# Tuning a nanobody against a MerR family regulator

The starting design is a 124-residue nanobody modelled against a mostly helical site on a MerR family transcriptional regulator from a candidate division WOR-3 bacterium. All structures here are computer models, and the effects on binding are predictions drawn from their interfaces, with nothing measured.

Target sequence: MKEKKFYSLSEACRILRVPAYTLRYWEKEFEFKFERNSAGRRIISDEQLKKLELIQHLLHREKMTIKGAKKKLQAMNSRSVEVPQAKDGREILLWLKKELIALRTTLEAGP

Starting nanobody: QVQLVESGGGLVQPGGSLRLSCAASGFVSVFAIMGWFRQDPGKEREFVAALLWITGITAYADSVKGRFTISRDNAKNTLYLQMNNPKPEDTAVYYCARDAGDGGVSPSDGFAYWGQGTQVTVSS

Backbone model:
């Protein structure tokens, strides 16, 4: 099986459902440094695309400013949570989905 | 389309260790929940462990607490299950699973994507 390490700008636009000028703008504002292929075109690493996915969520779904989104990204790494001991996959999925919703709410709360 | 491929199964002695891997093809959303399930022949599929991709928060079934560890390698889009001190009752086919990935869905929705499974046999 072959690893997919990079995405073209067009692939990234398709996955995130944003136009190319938006990704180029976010490259600037969030200080990414997209690599370039032998043809000189931007390529985006898997890690960068995941960060862009989160940025899209913060800016478009949560309507944050760029400054606000930067602050929220930094805050995400400090969370600690007690984990329930459950026997049912549905119960664990529910708990994890509640944690995802709580994380999204924390990202939405703003300063 | 997401495909999940498990590997690393096999025969292990009690008290030994084994690590299962699940490679996800394509892009793995940061909002994904991924997990491990297992099934004995003729029995219902049993939850083992799950992980929320974005934070790395984990959950475990009581039967494996303290012995198994779920983890991920974000760069490789790979989920792991480290099985320490396995017991004969851990013998099963182990399946990697991922939720639908749309976030905020009803709790009644289970995991939507499944691998083909990998056999783990703990010698008696």
């Amino acid at each position: 099986m072959k690893e997919k390490k990079f995405y073209s700008l067009s692939e990234a636009c398709r996955i995130l459902r944003v136009p190319a000028y938006t990704l180029r703008y976010w490259e600037k504002e969030f200080e990414f440094k997209f690599e370039r292929n032998s043809a000189g075109r931007r390529i985006i690493s898997d890690e960068q695309l995941k960060k862009l996915e989160l940025i899209q969520h913060l800016l478009h779904r949560e309507k944050m400013t760029i400054k606000g989104a930067k602050k929220k990204l930094q805050a995400m790494n400090s969370r600690s949570v007690e984990v329930p001991q459950a026997k049912d996959g549905r119960e664990i999925l529910l708990w994890l989905k509640k944690e995802l919703i709580a994380l999204r709410t924390t990202l939405e709360a703003g300063p | 389309q997401v495909q999940l491929v498990e590997s690393g199964g096999g025969l292990v002695q009690p008290g030994g260790s084994l690590r299962l891997s699940c490679a996800a093809s394509g892009f793995v959303s940061v909002f994904a929940i991924m997990g491990w399930f297992r099934q004995d022949p003729g029995k219902e599929r049993e939850f083992v462990a799950a992980l929320l991709w974005i934070t790395g928060i984990t959950a475990y079934a009581d039967s494996v607490k303290g012995r198994f560890t779920i983890s991920r390698d974000n760069a490789k889009n790979t989920l792991y299950l480290q099985m320490n001190n396995p017991k004969p009752e851990d013998t099963a086919v182990y399946y990697c699973a991922r939720d639908a990935g749309d976030g905020g869905v009803s709790p009644s929705d289970g995991f939507a994507y499944w691998g083909q499974g990998t056999q783990v046999t703990v010698s008696s």

Numbering runs sequentially along each chain, without an antibody scheme. Residues belong to the nanobody unless marked as the target's.

CDR1 lies along target Lys50 and Glu53, with Phe27 reaching target Tyr7 and Ile15, and Phe31 reaching target Leu54, His57 and Leu100. Ile33, CDR2 and CDR3 meet the target helix carrying Leu93, Lys97 and Leu100, while framework Phe37 and Phe47 cover target Gly89. Each candidate is built on the best design so far, the incumbent, and compared with it.

## Val28 to Gln, Ile33 to Ala, Gly110 to Met

In CDR1, Val28 grazes target Lys50 and Ile33 rests against target Leu93, Leu96 and Lys97. Gly110 in CDR3 brushes target Leu93. Predicted affinity decreases, and no reliable binding arrangement emerges. Alanine may leave a hydrophobic gap, though either other replacement could contribute.

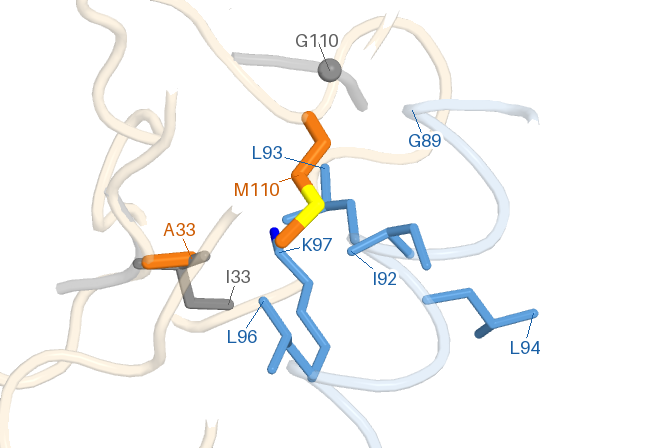
Ile33 to Ala and Gly110 to Met overlaid on the incumbent's pose near target Leu93, Leu96 and Lys97, with old side chains gray, new ones orange and target residues blue. The close-ups each come from a single predicted structure, whose polar contacts are dashed; a bond that most other predictions lack is treated as absent in the text.

## Leu52 to Asp, Thr58 to Lys, Gly104 to Ser

CDR2's Leu52 contacts target Leu100, and Thr58 skims target Val83 and Trp95. Gly104 in CDR3 has no consistent partner. The set is predicted to destabilize the complex greatly. Its geometry is uncertain, but burying a carboxylate against leucine would plausibly be costly.

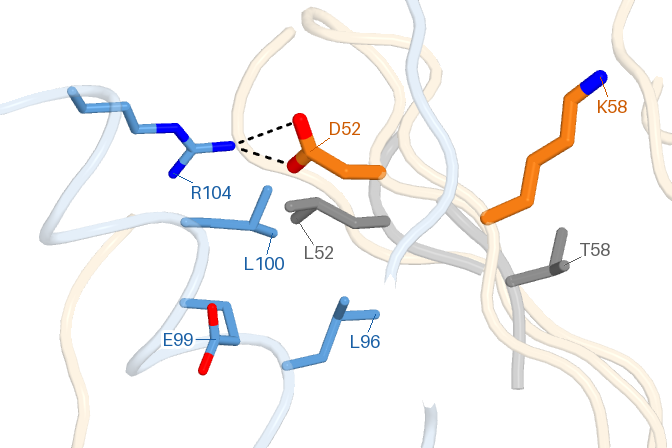
Leu52 to Asp and Thr58 to Lys, with target Leu96, Glu99 and Leu100.

## Val28 to Gln, Ile57 to Leu

Val28 lightly touches target Lys50, while Ile57 in CDR2 leans on target Val81 and Trp95. This is a much poorer predicted binder, with no dependable pose. Both candidates carrying Gln28 lose ground, although leucine's different branching could also matter.

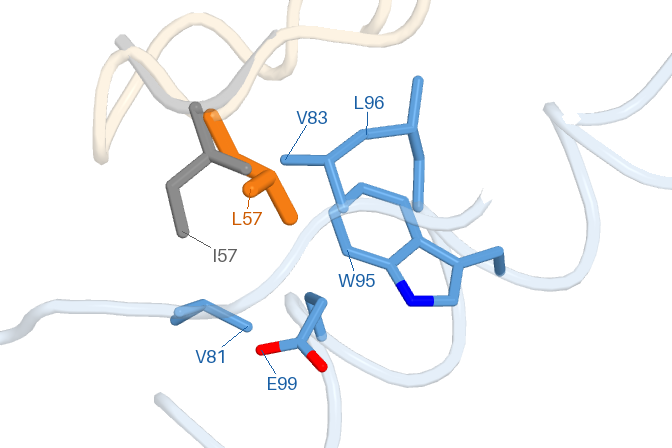
Ile57 to Leu overlaid on the incumbent's pose beside target Val81 and Trp95.

## Phe27 to Tyr, Thr58 to Lys, Val105 to Tyr

Phe27 sits among target Tyr7, Ile15, Leu49, Lys50 and Glu53. Thr58 skims target Val83 and Trp95, and CDR3's Val105 contacts target Lys97. Predicted affinity increases, and all three replacements enter the incumbent.

Tyr27 keeps the ring's contacts and adds a hydrogen bond to target Glu53, an attractive explanation that no candidate isolates. Lys58 and Tyr105 only graze target Ile92 and Leu94, respectively. Elsewhere, Ile57 reaches target Leu96, and Ser106 gains a backbone hydrogen bond with target Lys97.

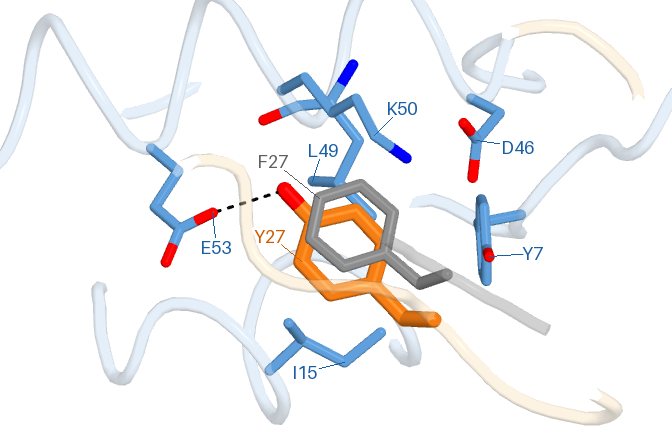
Phe27 to Tyr among target Tyr7, Ile15, Leu49, Lys50 and Glu53.

## Phe31 to Leu, Asp102 to Gly

Phe31 spans target Glu53, Leu54, His57, Leu100 and Leu103, whereas CDR3's Asp102 just reaches target Arg104. The pair is predicted to be severely damaging, and the nanobody cannot be placed reliably. Leucine may be too small to bridge the two helices, and glycine could loosen CDR3.

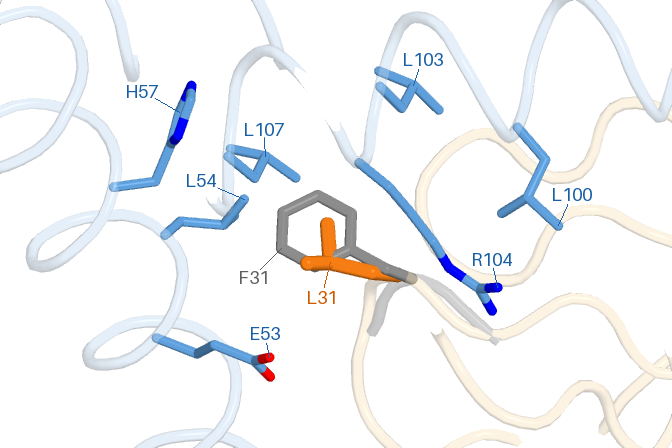
Phe31 to Leu near target Leu54, His57 and Leu100.

## Tyr27 to Phe, Val28 to Thr, Trp53 to Gly

Tyr27 hydrogen-bonds to target Glu53, Val28's backbone bonds to target Lys50, and CDR2's Trp53 lies against that lysine. Predicted affinity is far lower, with no trustworthy pose. Since the starting design docks with Phe27, losing the large Trp53 ring seems a likelier cause, with Thr28's share unknown.

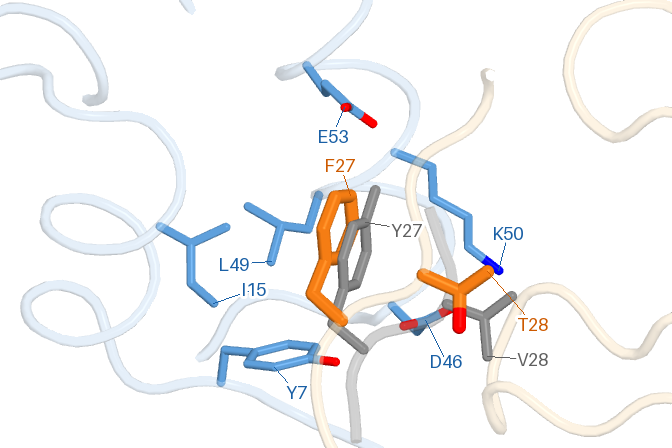
Tyr27 to Phe and Val28 to Thr near target Tyr7, Lys50 and Glu53.

## Gly26 to Ser, Val28 to Leu, Pro107 to Leu

Gly26 in CDR1 brushes target Lys5 and Tyr7, Val28 bonds through its backbone to target Lys50, and CDR3's Pro107 contacts target Arg90. The result is a poorer predicted binder. Ser26 still brushes target Tyr7 and Leu28 keeps the bond, but Leu107 finds no lasting partner and framework Asn74 leaves target Lys50. Proline's rigidity may have helped position CDR3.

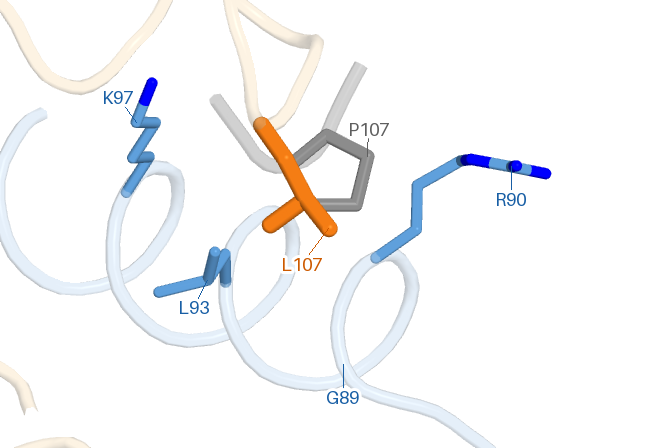
Pro107 to Leu near target Arg90 and Leu93.

## Gly26 to Pro, Ser29 to Gly, Ser108 to Ile

Gly26 skims target Lys5 and Tyr7, Ser29 hydrogen-bonds to target Glu53, and CDR3's Ser108 has no regular contact. These replacements are predicted to destabilize the complex sharply, leaving its arrangement unresolved. Gly29 gives up a hydroxyl, and proline could distort the entry into CDR1.

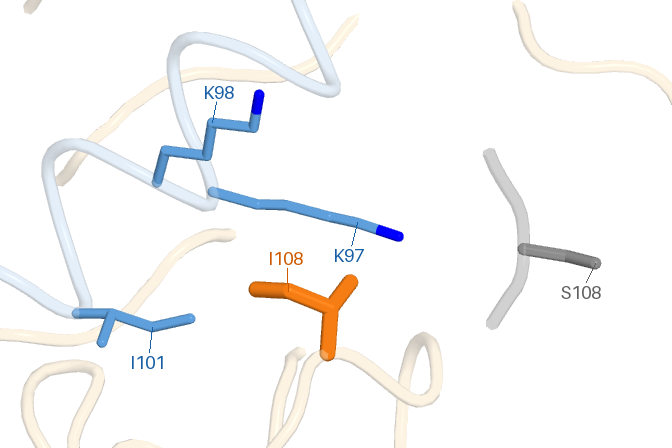
Ser108 to Ile overlaid on the incumbent's pose near target Lys97, Lys98 and Ile101.

## Tyr27 to Asp, Phe31 to Tyr

Tyr27 fills the patch by target Tyr7 and Ile15, and Phe31 the one by target Leu54 and Leu100. Predicted affinity decreases steeply, and no convincing pose forms. Aspartate would put a negative charge near target Glu53 while removing a ring, so Tyr31 cannot be judged separately.

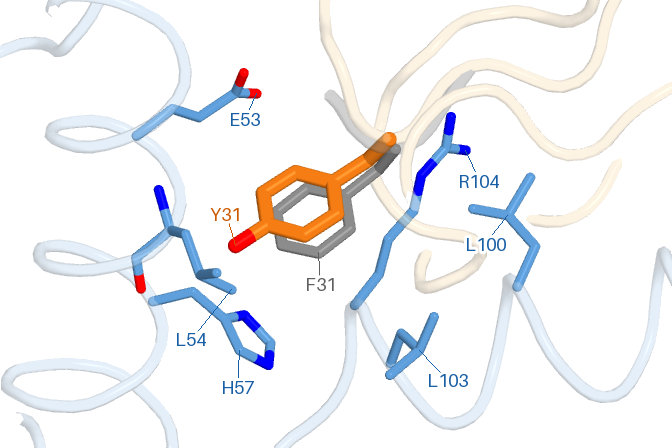
Phe31 to Tyr overlaid on the incumbent's pose near target Leu54, His57 and Leu100.

## Tyr27 to Lys, Val30 to Trp

Tyr27 and Val30 both contact target Lys50 and Glu53, with Val30's backbone bonding to the glutamate. The combination is predicted to be highly damaging, and its placement is unreliable. Lysine probably cannot replace the ring's broad surface, and tryptophan may crowd the helix.

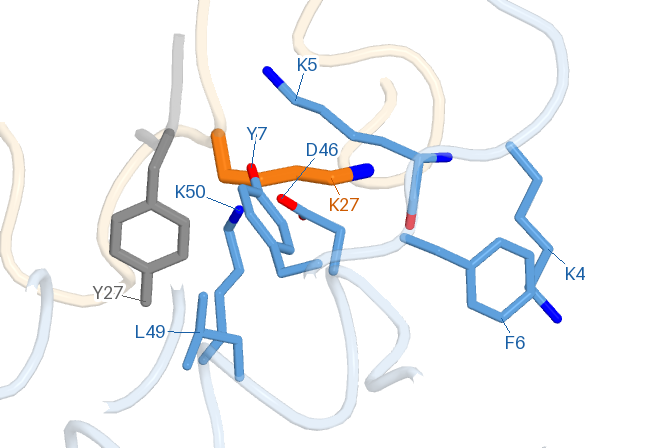
Tyr27 to Lys near target Tyr7, Leu49 and Lys50.

## Phe31 to Asn, Gly103 to Gln

Phe31 nestles against target Leu54, His57 and Leu100, while CDR3's Gly103 grazes target Lys97 and Ile101. Predicted affinity is much lower, and the model settles on no clear pose. A small polar amide seems ill suited to those leucines, though Gln103 may also interfere.

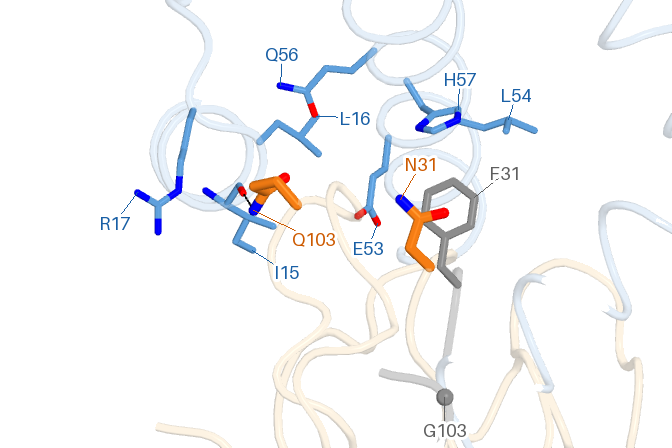
Phe31 to Asn and Gly103 to Gln, with target Glu53, Leu54 and His57.

## Met34 to Tyr, Phe111 to Trp

Met34 in CDR1 makes no sustained target contact, and CDR3's Phe111 only brushes target Leu93 and Lys97. The pair is predicted to stabilize the complex substantially, and both replacements join the incumbent.

Trp111 lies against target Gly89 and Leu93 and hydrogen-bonds to the glycine's backbone. Indole offers more surface than phenyl plus an NH donor, which likely suits a spot where the target has no side chain. Tyr34 stays off the target but could act indirectly.

Phe37, Phe47 and Ile54 gain contacts with target Gly89, Asp88 and Leu103, respectively. Asn74's contact with target Lys50 goes, as do the hydrogen bonds from Asn77 to target Asp46 and Ser106 to target Lys97.

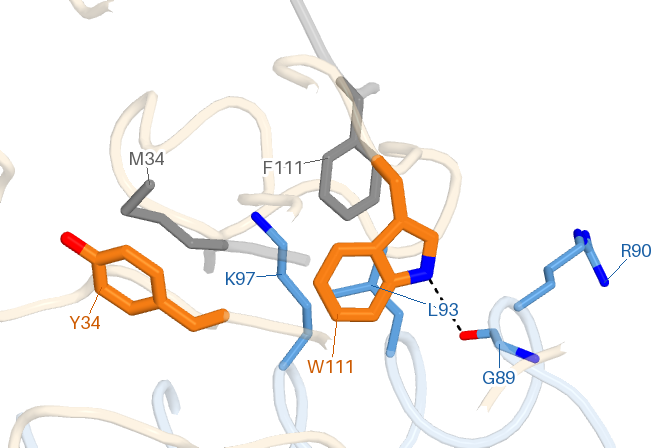
Phe111 to Trp and Met34 to Tyr, with target Gly89, Arg90 and Leu93.

## Val30 to Ile, Trp111 to Phe

Val30 rests on target Lys50 and Glu53, and Trp111 on target Gly89 and Leu93. Predicted affinity decreases. Phe111 holds no steady contact, supporting a role for the indole. Ile30 adds target Leu54, but Phe31 loses that leucine and target Arg104, and Val28's bond to target Lys50 disappears, so either replacement may be responsible.

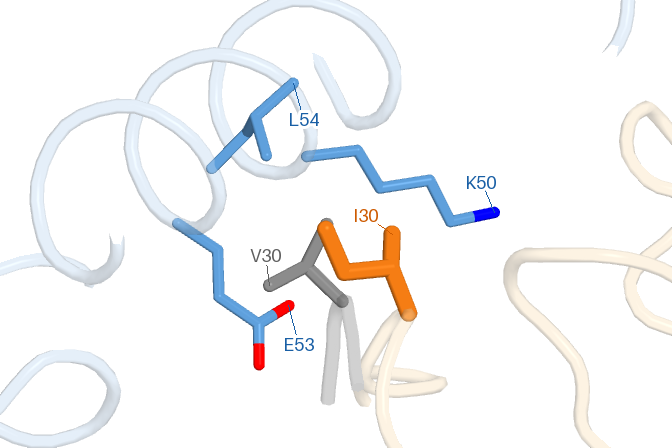
Val30 to Ile beside target Lys50, Glu53 and Leu54.

## Tyr27 to Ala, Gly103 to Asp, Tyr105 to Trp

Tyr27 occupies the patch by target Tyr7, Gly103's backbone bonds to target Arg104, and Tyr105 skims target Ile101 and Arg104. This candidate is a far poorer predicted binder and lacks a credible pose. Alanine would leave the aromatic site largely empty, though the CDR3 changes may add to the cost.

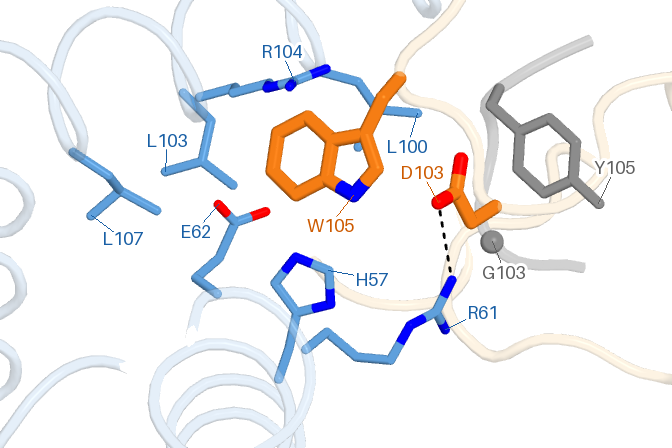
Tyr105 to Trp and Gly103 to Asp near target Arg61 and Arg104.

## Val30 to Ser, Thr55 to Asp, Gly110 to Asp

Val30 contacts target Lys50 and Glu53. CDR2's Thr55 grazes target Leu103, and Gly110 grazes target Leu93. The trio is predicted to be very damaging, with the docking left uncertain. Serine offers less nonpolar surface, and both aspartates would bring charge near leucines.

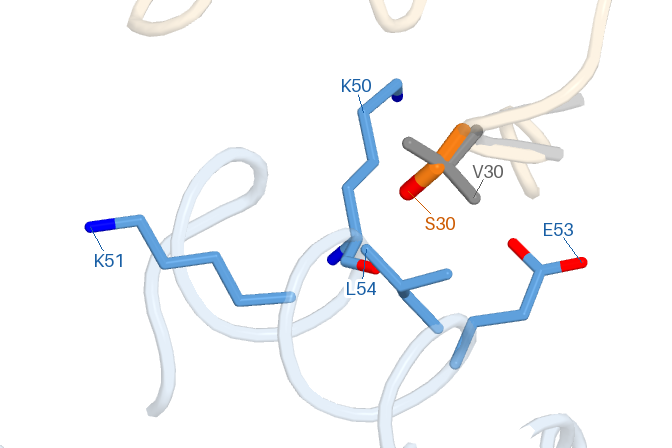
Val30 to Ser overlaid on the incumbent's pose beside target Lys50 and Glu53.

## Val30 to Ile, Gly104 to Gln

Val30 sits against target Lys50 and Glu53, while Gly104 lightly touches target Lys97 and Arg104. Predicted affinity decreases greatly. Gln104 reaches target Arg61, and Asn74 and Asn77 regain contacts, but Trp53 leaves target Lys50. Once more Ile30 touches target Leu54 while Phe31 loses it and target Arg104, suggesting that the extra carbon displaces the neighboring ring.

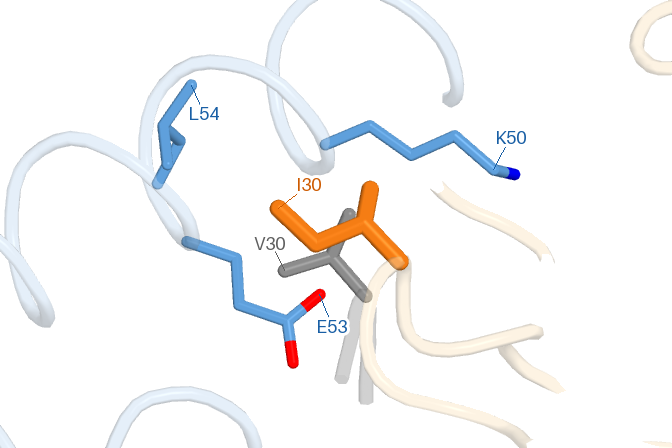
Val30 to Ile against target Lys50, Glu53 and Leu54.

## Ile54 to Leu, Ser106 to Ala

The nanobody's Ile54 contacts target Leu54 and Leu103, and Ser106 brushes target Lys97. The pair is predicted to be tolerated, with essentially no change, so the incumbent stays. The new leucine keeps both partners, suggesting that either isomer fits, and Ala106 gives up only a marginal contact.

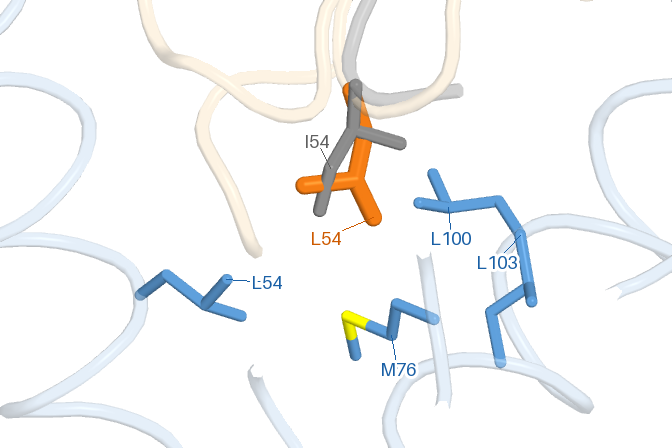
Nanobody Ile54 to Leu near target Leu54, Met76 and Leu103.

## Leu52 to Tyr, Gly103 to Asp, Tyr105 to Arg

Leu52 meets target Leu100, Gly103's backbone bonds to target Arg104, and Tyr105 skims target Ile101 and Arg104. Predicted affinity is far lower. Tyr52 adds target Leu96, Asp103 forms a salt bridge with target Arg61, and Asp109 gains a backbone bond with target Arg90. However, Arg105 also presses against target Arg61, while Phe31 loses target Arg104 and Ile54 loses target Leu103. Repulsion and disturbed packing may outweigh the additions.

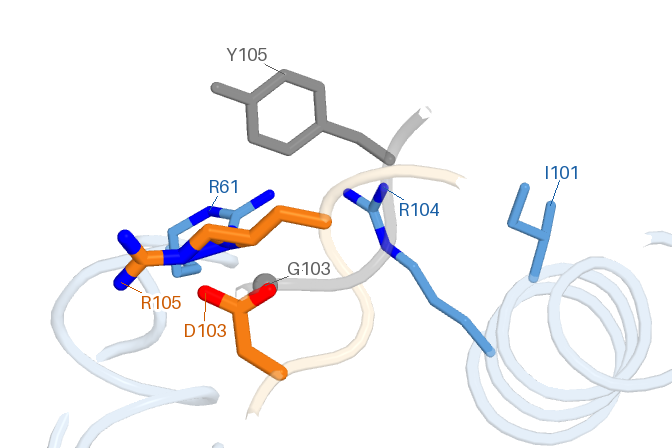
Tyr105 to Arg and Gly103 to Asp near target Arg61, Ile101 and Arg104.

## Tyr27 to Ala, Gly103 to Leu

Tyr27 contacts target Tyr7, Ile15 and Leu49, and Gly103 bonds through its backbone to target Arg104. The pair is predicted to destabilize the complex severely, and no reliable pose appears. Losing the ring is again a plausible cause, but every replacement of Gly103 also accompanies a large predicted loss.

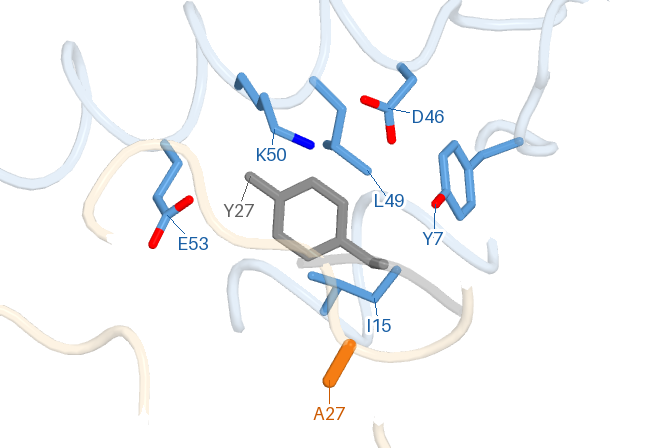
Tyr27 to Ala overlaid on the incumbent's pose among target Tyr7, Ile15 and Glu53.

## The resulting design and what the predictions favor

The best design carries Phe27 to Tyr, Met34 to Tyr, Thr58 to Lys, Val105 to Tyr and Phe111 to Trp. Its predicted affinity is far higher than the start's, although the modelled interface is only moderately confident.

Final nanobody: QVQLVESGGGLVQPGGSLRLSCAASGYVSVFAIYGWFRQDPGKEREFVAALLWITGIKAYADSVKGRFTISRDNAKNTLYLQMNNPKPEDTAVYYCARDAGDGGYSPSDGWAYWGQGTQVTVSS

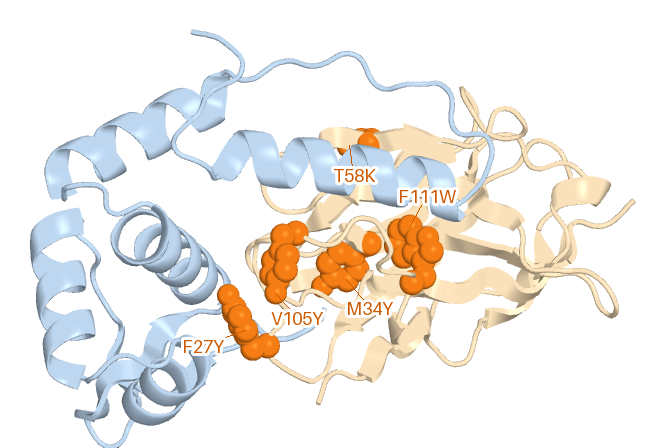
The whole final complex, with the target pale blue, the nanobody pale orange and side chains that differ from the start as orange spheres.

Because replacements came in groups, individual preferences are inferred. The predictions favor three aromatic anchors: Tyr27 between target Tyr7, Ile15 and Glu53, Phe31 against target Leu54, His57 and Leu100, and Trp111 over target Gly89 and Leu93. They also favor compact Val30, Trp53 against target Lys50, and aliphatic side chains at 33, 52, 54 and 57, with either Ile or Leu at 54. Framework Phe37 and Phe47 help cover target Gly89.

Polar contacts complete the modelled interface. Ser29 and Val30's backbone bond to target Glu53, Val28's backbone and Asn77 to target Lys50, and Gly103's backbone to target Arg104, while Asp99 and Asp109 form salt bridges with target Lys97.

The predictions argue against shrinking or charging the aromatic anchors, enlarging Val30, adding side chains at Gly103 or Gly104, and placing carboxylates against the target's leucines or positive charge beside target Arg61.